# Designing a minibinder for a release factor methyltransferase

The target is peptide chain release factor N(5)-glutamine methyltransferase from Hyphomicrobiales.

Target sequence: MPDDLRTNESGNDIGNPYSTRPTEALPAMPMNSEKFVTFMNMDFELGPSVLVPRAETELLGTVCVDRLTQGPVAPVVIDMCCGCGNLGIAVANHVADAQVWACDLTPETVDVAWRNVMRFGLQARVSVVQGDMFENIRNIGLENRVDLVLCNPPYISSSRLEADRAHLLENEPREAFDGGPYGISIHQRLIREAPDFLKPGGWLAFEFGEGQERQAAAMISRARVYGPAQFILDPSGTPRVALAMKLAPTQ

Starting binder: MSDMSEEERKKAQEEALEDMKKLVKKLRKVAKKILKGEGDIKELRKLFNEIMILWARIRPLSTLVPPESVQELFEEALELYEKAFEKHEKAQQ

Backbone model:
């Protein structure tokens, strides 16, 4: 093997043969044309059935990591609607000893998330479970033990749902698969069901659409189990992340 | 439930190990058929999902790291699923 290729010479474009900068380092696409995306400085494998994580969602991820770093040792986290696993895996990677249960509706999505867990060597601390919201993690010992429930609900348009998943659930209500026109219904279920898992003092964190902060605050207040909603602004000053603490039950 | 005695914890771990062995044995059979161009991808997914649920359940029963014997079975299940799934996807092209 020639060792002379380890000498670095400065270059500024693709044509420099002496550059140590990888100009062709992007992985060859496998037979299924799998793609990667960078999220919170980690490279996630994608699949045809998985929504691409948006850079804007790094706000939710960063907020969650910051909260957990200031919280208990070995925090317990649920990543609901996990997609390719980006948020839950980022939490596990950035928060030492964090234990994560990631959930998503379809087996195909869970497959992709699971492959990412393995790629990062996190299978001892991150589990990926297929189910409708919290369905398949109920009664497994997580009730009242979770420090953080986080969620970026899926945004799936009606045309995408018809094209990609129509054969799976012909008679299911659309809100079970579609966060687009009915994104509020996913948030409603999240806010209502997460308290079953949260410790008193634990947090619910979720991303919501621009202009929906009043609806988010109202849903949180009406659940009567949380303190007041807190909102985190994106760099443009727009509220995009909601946080709510589960209150201790009254005696 | 959350405050199991040491004896109760040990028994639960033994039961989880036996359940994982049974599920992985079934997965091996289904994966073998799929690798031969036969078999049912829906059954493979069902068994794999059951294994993932059991894995998620086992973690609260151990000190955050499942026993090595259970980890080895789970890693085998992952490898079998990936191989069989890839074979199935190629046959659908």
């Amino acid at each position: 093997m020639p060792d002379d290729l380890r000498t670095n010479e400065s270059g500024n474009d693709i044509g420099n043969p002496y550059s140590t900068r990888p100009t062709e380092a992007l992985p060859a696409m496998p037979m299924n044309s799998e793609k990667f995306v960078t999220f919170m400085n980690m490279d996630f494998e994608l699949g045809p059935s998985v929504l691409v994580p948006r850079a804007e969602t790094e706000l939710l991820g960063t907020v969650c990591v910051d909260r957990l770093t200031q919280g208990p040792v070995a925090p317990v986290v649920i990543d609901m609607c996990c997609g390719c696993g980006n948020l839950g895996i980022a939490v596990a990677n950035h928060v030492a000893d964090a234990q994560v249960w990631a959930c998503d509706l379809t087996p195909e999505t869970v497959d992709v998330a699971w492959r990412n867990v393995m790629r990062f060597g996190l299978q001892a601390r991150v589990s990926v479970v297929q189910g409708d919201m919290f369905e398949n993690i109920r009664n497994i010992g997580l009730e009242n033990r979770v420090d953080l429930v986080l969620c970026n609900p899926p945004y799936i348009s009606s045309s995408r749902l018809e094209a990609d998943r129509a054969h799976l659930l012909e008679n299911e209500p659309r809100e079970a698969f579609d966060g687009g026109p009915y994104g509020i219904s996913i948030h409603q279920r999240l806010i209502r069901e997460a308290p079953d898992f949260l410790k008193p003092g634990g947090w619910l964190a979720f991303e919501f659409g621009e202009g929906q902060e009043r609806q988010a605050a109202a849903m949180i207040s009406r659940a009567r189990v949380y303190g007041p909603a807190q909102f985190i602004l994106d760099p443009s000053g727009t509220p995009r992340v909601a946080l709510a603490m589960k209150l201790a039950p009254t005696q | 439930m959350s405050d199991m005695s040491e004896e109760e914890r040990k028994k639960a771990q033994e039961e989880a190990l036996e359940d994982m062995k049974k599920l992985v044995k079934k997965l091996r059979k289904v994966a073998k058929k799929i690798l031969k161009g036969e078999g049912d991808i829906k059954e493979l997914r069902k068994l794999f999902n059951e294994i993932m649920i059991l894995w998620a359940r086992i973690r609260p029963l151990s000190t955050l790291v499942p026993p090595e014997s259970v980890q080895e079975l789970f890693e085998e299940a992952l490898e079998l699923y990936e191989k069989a799934f890839e074979k199935h996807e190629k046959a659908q092209q």

Every structure and effect described here is predicted, and none comes from a measurement.

## Step 1: F85N

Does the F85N variant hold on to the target more tightly?

Result: Seemingly not; its predicted grip loosens. A small polar side chain replaces an aromatic one in the binder's third helix. Neither version docks convincingly, so contacts cannot explain the drop. The starting design remains the template, the best design so far.

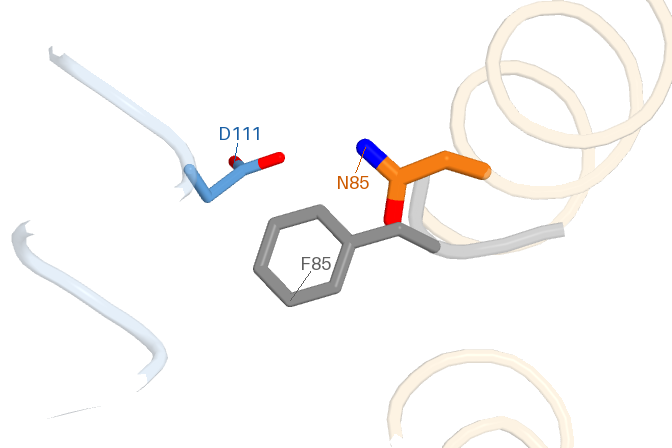
F85N near target D111, with the old side chain in gray, the new one in orange and target residues in blue. These views use one predicted model apiece and draw its polar contacts as dashes; the text follows the consensus of the predictions, so the two can differ.

## Step 2: L78Y

Is the L78Y variant worth pursuing for binding?

Result: Yes, it is predicted to bind far better. The binder now settles into a defined position, with Y78 in its third helix resting against target M118. A broad aromatic ring plausibly suits methionine's flexible, nonpolar side chain better than leucine does. This variant becomes the template.

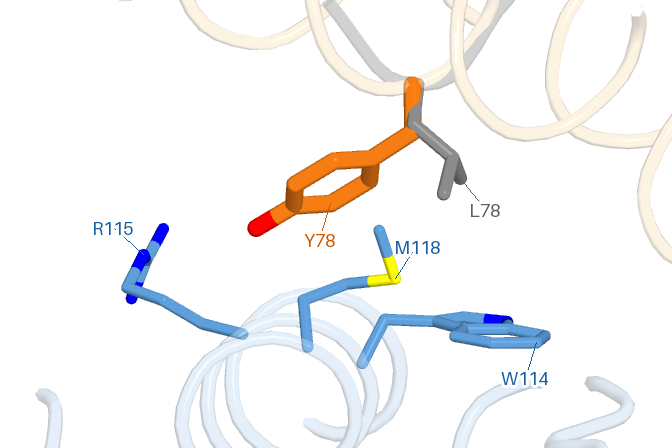
L78Y with target W114, R115 and M118.

## Step 3: Y78T

Evaluate Y78T: better binder, worse binder, or equivalent?

Result: A far worse binder, by prediction. T78 still touches target M118 and adds W114, which binder F48 also reaches. But binder W55 loses W114 and its hydrogen bond to the target's Q123 backbone, while binder R59 leaves target V126. Tyrosine's bulk may help seat the neighboring helix, so Y78 stays.

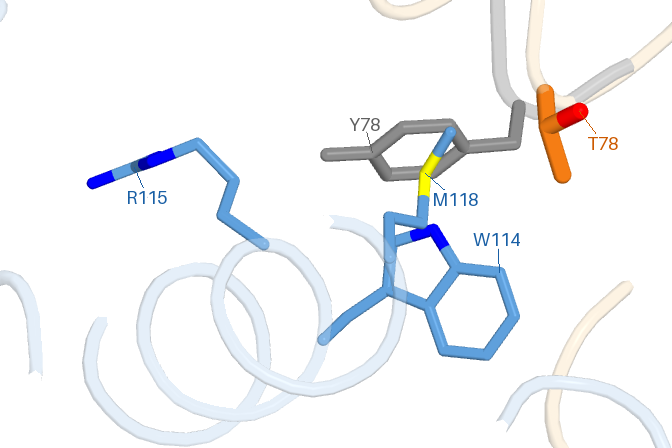
Y78T with target W114, R115 and M118.

## Step 4: R59W

What does R59W do to the binder's affinity for the target?

Result: It lowers predicted affinity sharply. R59, in the second helix, hydrogen-bonds to target Q99 and S127 and to the backbone of V100 and R125, while lying against W101 and V126. Tryptophan offers bulk but probably cannot reproduce that polar network, and no reliable binding position remains.

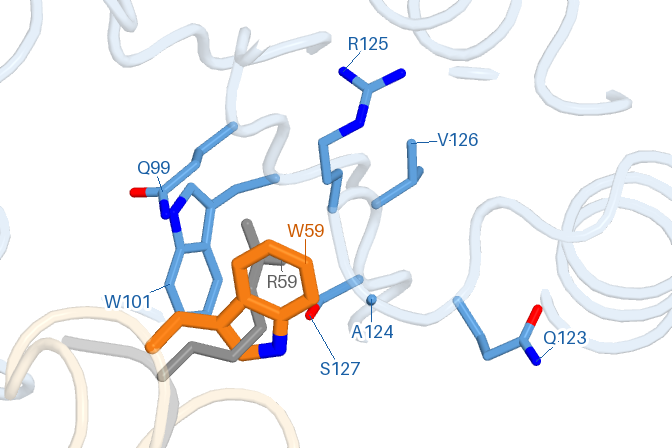
R59W with target Q99, W101 and Q123 through S127.

## Step 5: F74H

Does F74H give this binder better affinity than the template has?

Result: No, much poorer predicted affinity. F74, in the third helix, leans on target W114. With histidine, the docking becomes uncertain. Its smaller, more polar ring is likely a poor partner for the tryptophan's nonpolar face.

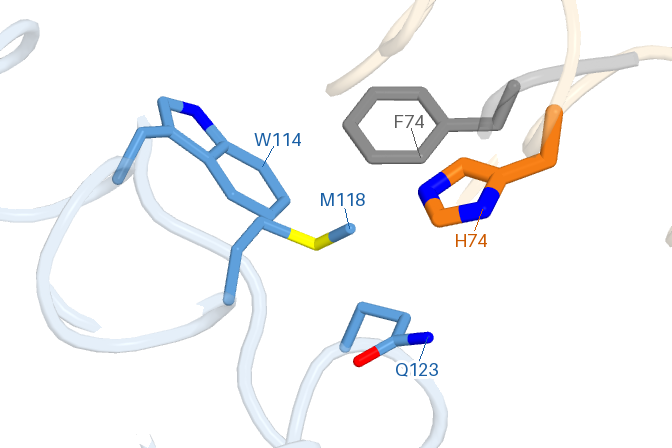
F74H with target W114, M118 and Q123.

## Step 6: R45H

If the R45H variant were made, would it lose grip on the target?

Result: Yes, its grip is expected to loosen greatly. R45, in the second helix, forms a salt bridge with target D111 and brushes P107. Histidine is shorter and mostly uncharged, so it probably cannot sustain the bridge, and the binder has no clear placement.

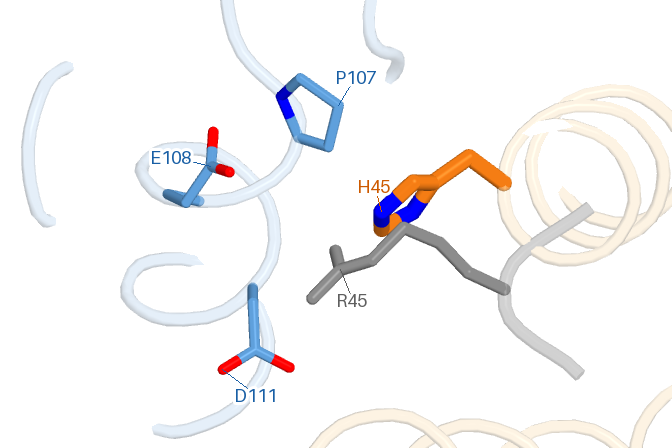
R45H with target P107, E108 and D111.

## Step 7: R45K

Does the R45K variant hold on to the target more tightly?

Result: Seemingly not; its modelled grip loosens. Lysine keeps the positive charge, yet makes no lasting contact with target D111, P107 or anything else on the target. Arginine's reach and flat, hydrogen-bonding tip appear to matter alongside its charge. The template keeps R45.

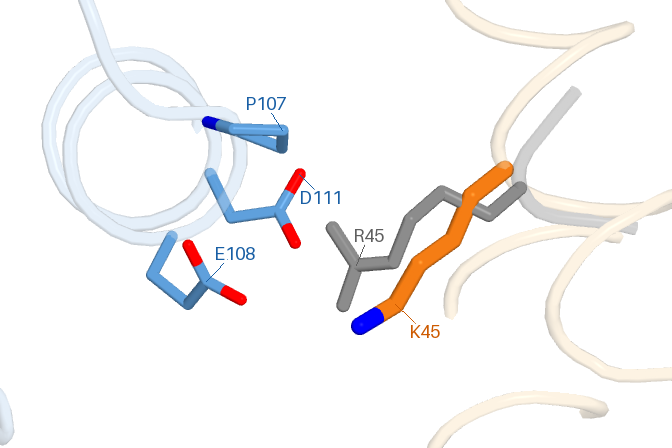
R45K with target P107, E108 and D111.

## Step 8: R59T

Is the R59T variant worth pursuing for binding?

Result: No, it is predicted to bind far worse. The variant finds no dependable position on the target. Threonine can form hydrogen bonds, but is presumably too short to span target Q99, S127 and the nearby backbone as arginine does.

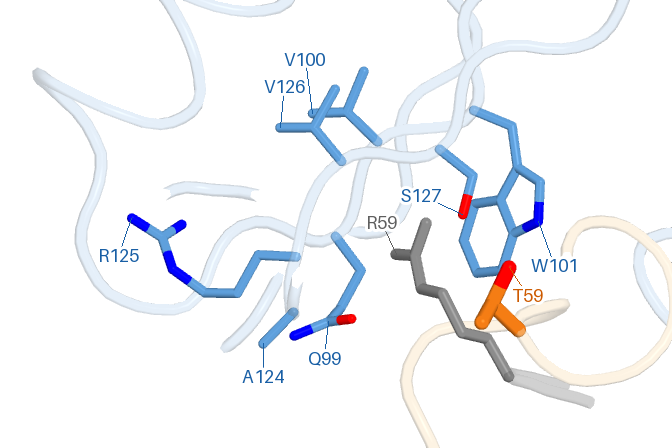
R59T laid onto the template's pose, with target Q99 through W101 and A124 through S127.

## Step 9: R59E

Evaluate R59E: better binder, worse binder, or equivalent?

Result: A far worse binder in the prediction, again without a settled position. Glutamate accepts hydrogen bonds where arginine donates them, a likely mismatch for the target's backbone carbonyls. All the replacements tried here suggest a need for both length and hydrogen-bond donors, and R59 stays.

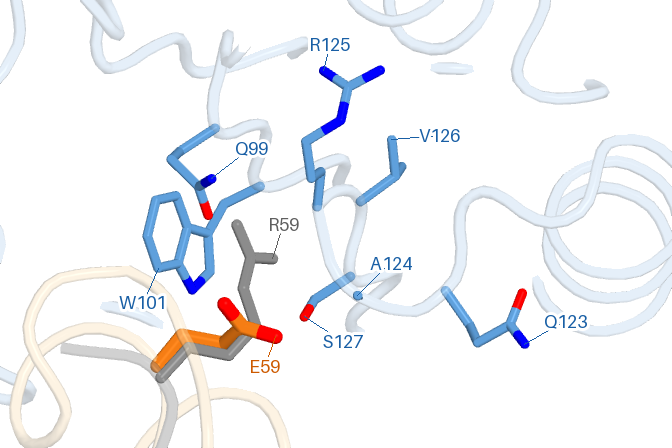
R59E laid onto the template's pose, with target Q99, W101 and Q123 through S127.

## Step 10: M52A

What does M52A do to the binder's affinity for the target?

Result: It raises predicted affinity. M52, in the second helix, touches target V110 and W114; alanine keeps only W114. Binder F48 now meets W114 while binder W55 lets go of it, and binder N49 gains a hydrogen bond to the target's Q130 backbone. Trimming the side chain may let the helix sit more snugly. M52A joins the template.

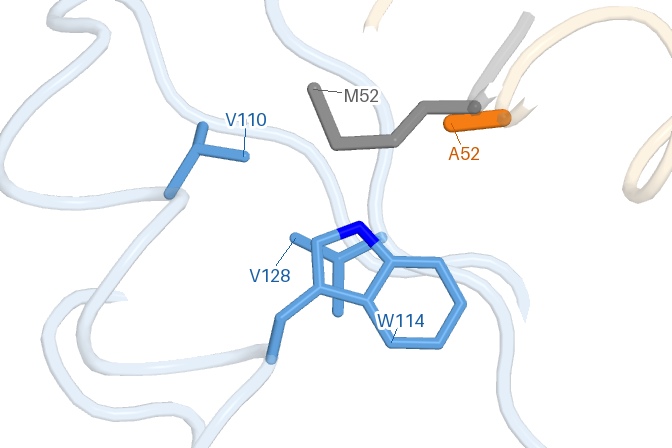
M52A with target V110, W114 and V128.

## Step 11: A56V

Does A56V give this binder better affinity than the template has?

Result: No, its computed affinity is far poorer. The backbone of A56, in the second helix, hydrogen-bonds to target W101. Valine trades this for nonpolar contact with W101 and V129, and the binder shifts.

Binder L61 gains target L142 and R145, and binder W55 regains W114. However, binder I53 leaves target N136, and the hydrogen bonds from N49 and W55 to the target backbone disappear. The branched side chain seems too bulky for this spot, so A56 stays.

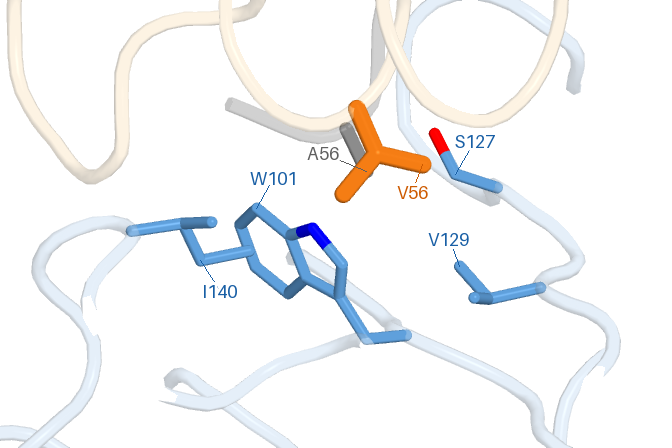
A56V with target W101, S127, V129 and I140.

## Step 12: P60V

If the P60V variant were made, would it lose grip on the target?

Result: No, its grip is expected to tighten greatly. P60, in the second helix, touches only target W101. Valine keeps that contact and extends to the target's loop residues I140, G141 and L142. Binder R57 gains a hydrogen bond to the I140 backbone, and binder R59 and V65 reach target A124.

Valine likely fills this nonpolar patch better, and removing proline may also relax the helix. P60V enters the template.

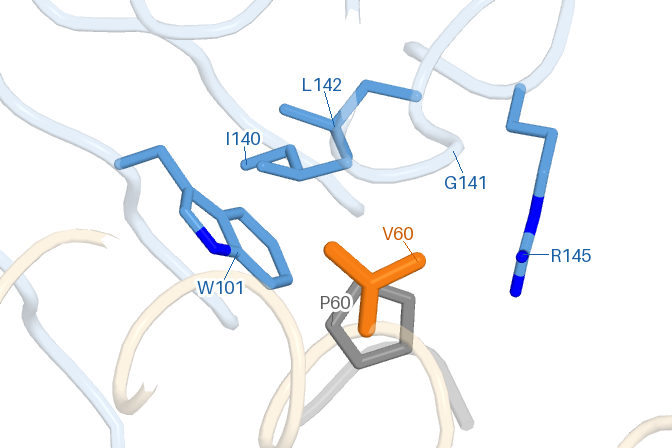
P60V with target W101, I140, G141, L142 and R145.

## Step 13: R57K

Does the R57K variant hold on to the target more tightly?

Result: Seemingly not; its predicted grip stays similar. Lysine at this second-helix position still lies against target I140 but lacks arginine's hydrogen bond to its backbone. That bond apparently adds little, and the template is unchanged.

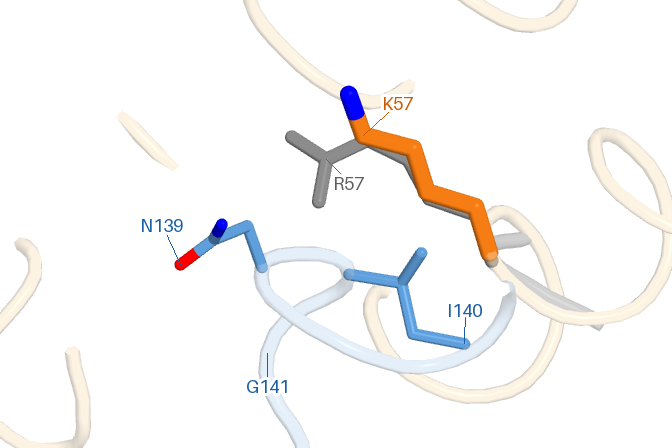
R57K with target N139, I140 and G141.

## Step 14: E82S

Is the E82S variant worth pursuing for binding?

Result: Not for binding; it is predicted to be about the same. Serine gives up the salt bridge between third-helix E82 and target R115. Meanwhile, binder V60's backbone gains a hydrogen bond to target R145, and binder E75 loses its close fit with target Q123. The bridge may be dispensable, or the changes may offset each other. E82 stays.

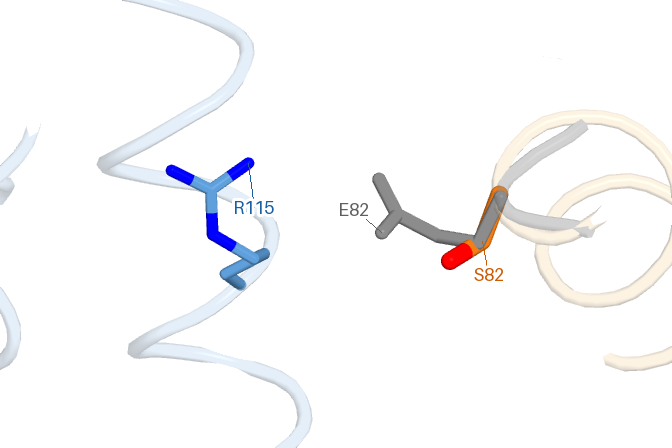
E82S with target R115.

## What this target wants

The best design carries L78Y, M52A and P60V. It has a confidently modelled interface and is predicted to bind far better than the start.

Final binder: MSDMSEEERKKAQEEALEDMKKLVKKLRKVAKKILKGEGDIKELRKLFNEIAILWARIRVLSTLVPPESVQELFEEAYELYEKAFEKHEKAQQ

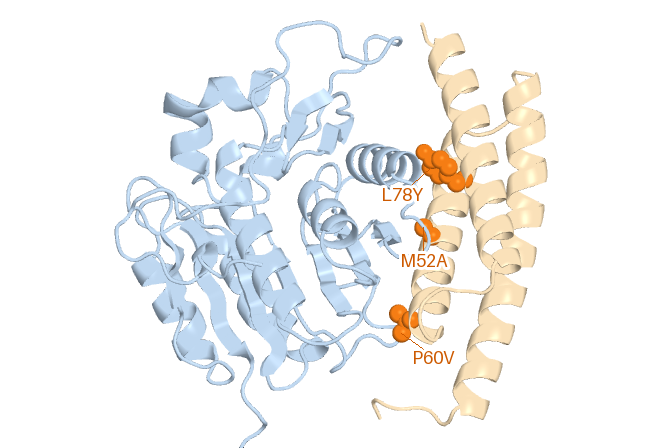
The final complex, with the target in pale blue, the binder in pale orange and side chains that differ from the start as orange spheres.

The predictions favor a binder whose second and third helices cover target W114 and M118 with aromatic side chains. Phenylalanine at 74 and tyrosine at 78 beat the alternatives tried, and binder F48 and W55 also meet W114 in the final model.

They also favor arginine at binder position 59, for the network around target Q99 and S127, and at 45, which ends up bridging to target E108 and D111. Small alanines suit positions 52 and 56, while valine at 60 fits the patch between target W101 and L142. Positions 57 and 82 tolerate lysine and serine, respectively.

The changes to avoid, by these predictions, are replacing R45 or R59, putting smaller or more polar residues in place of F74 or Y78, and adding bulk at 52 or 56.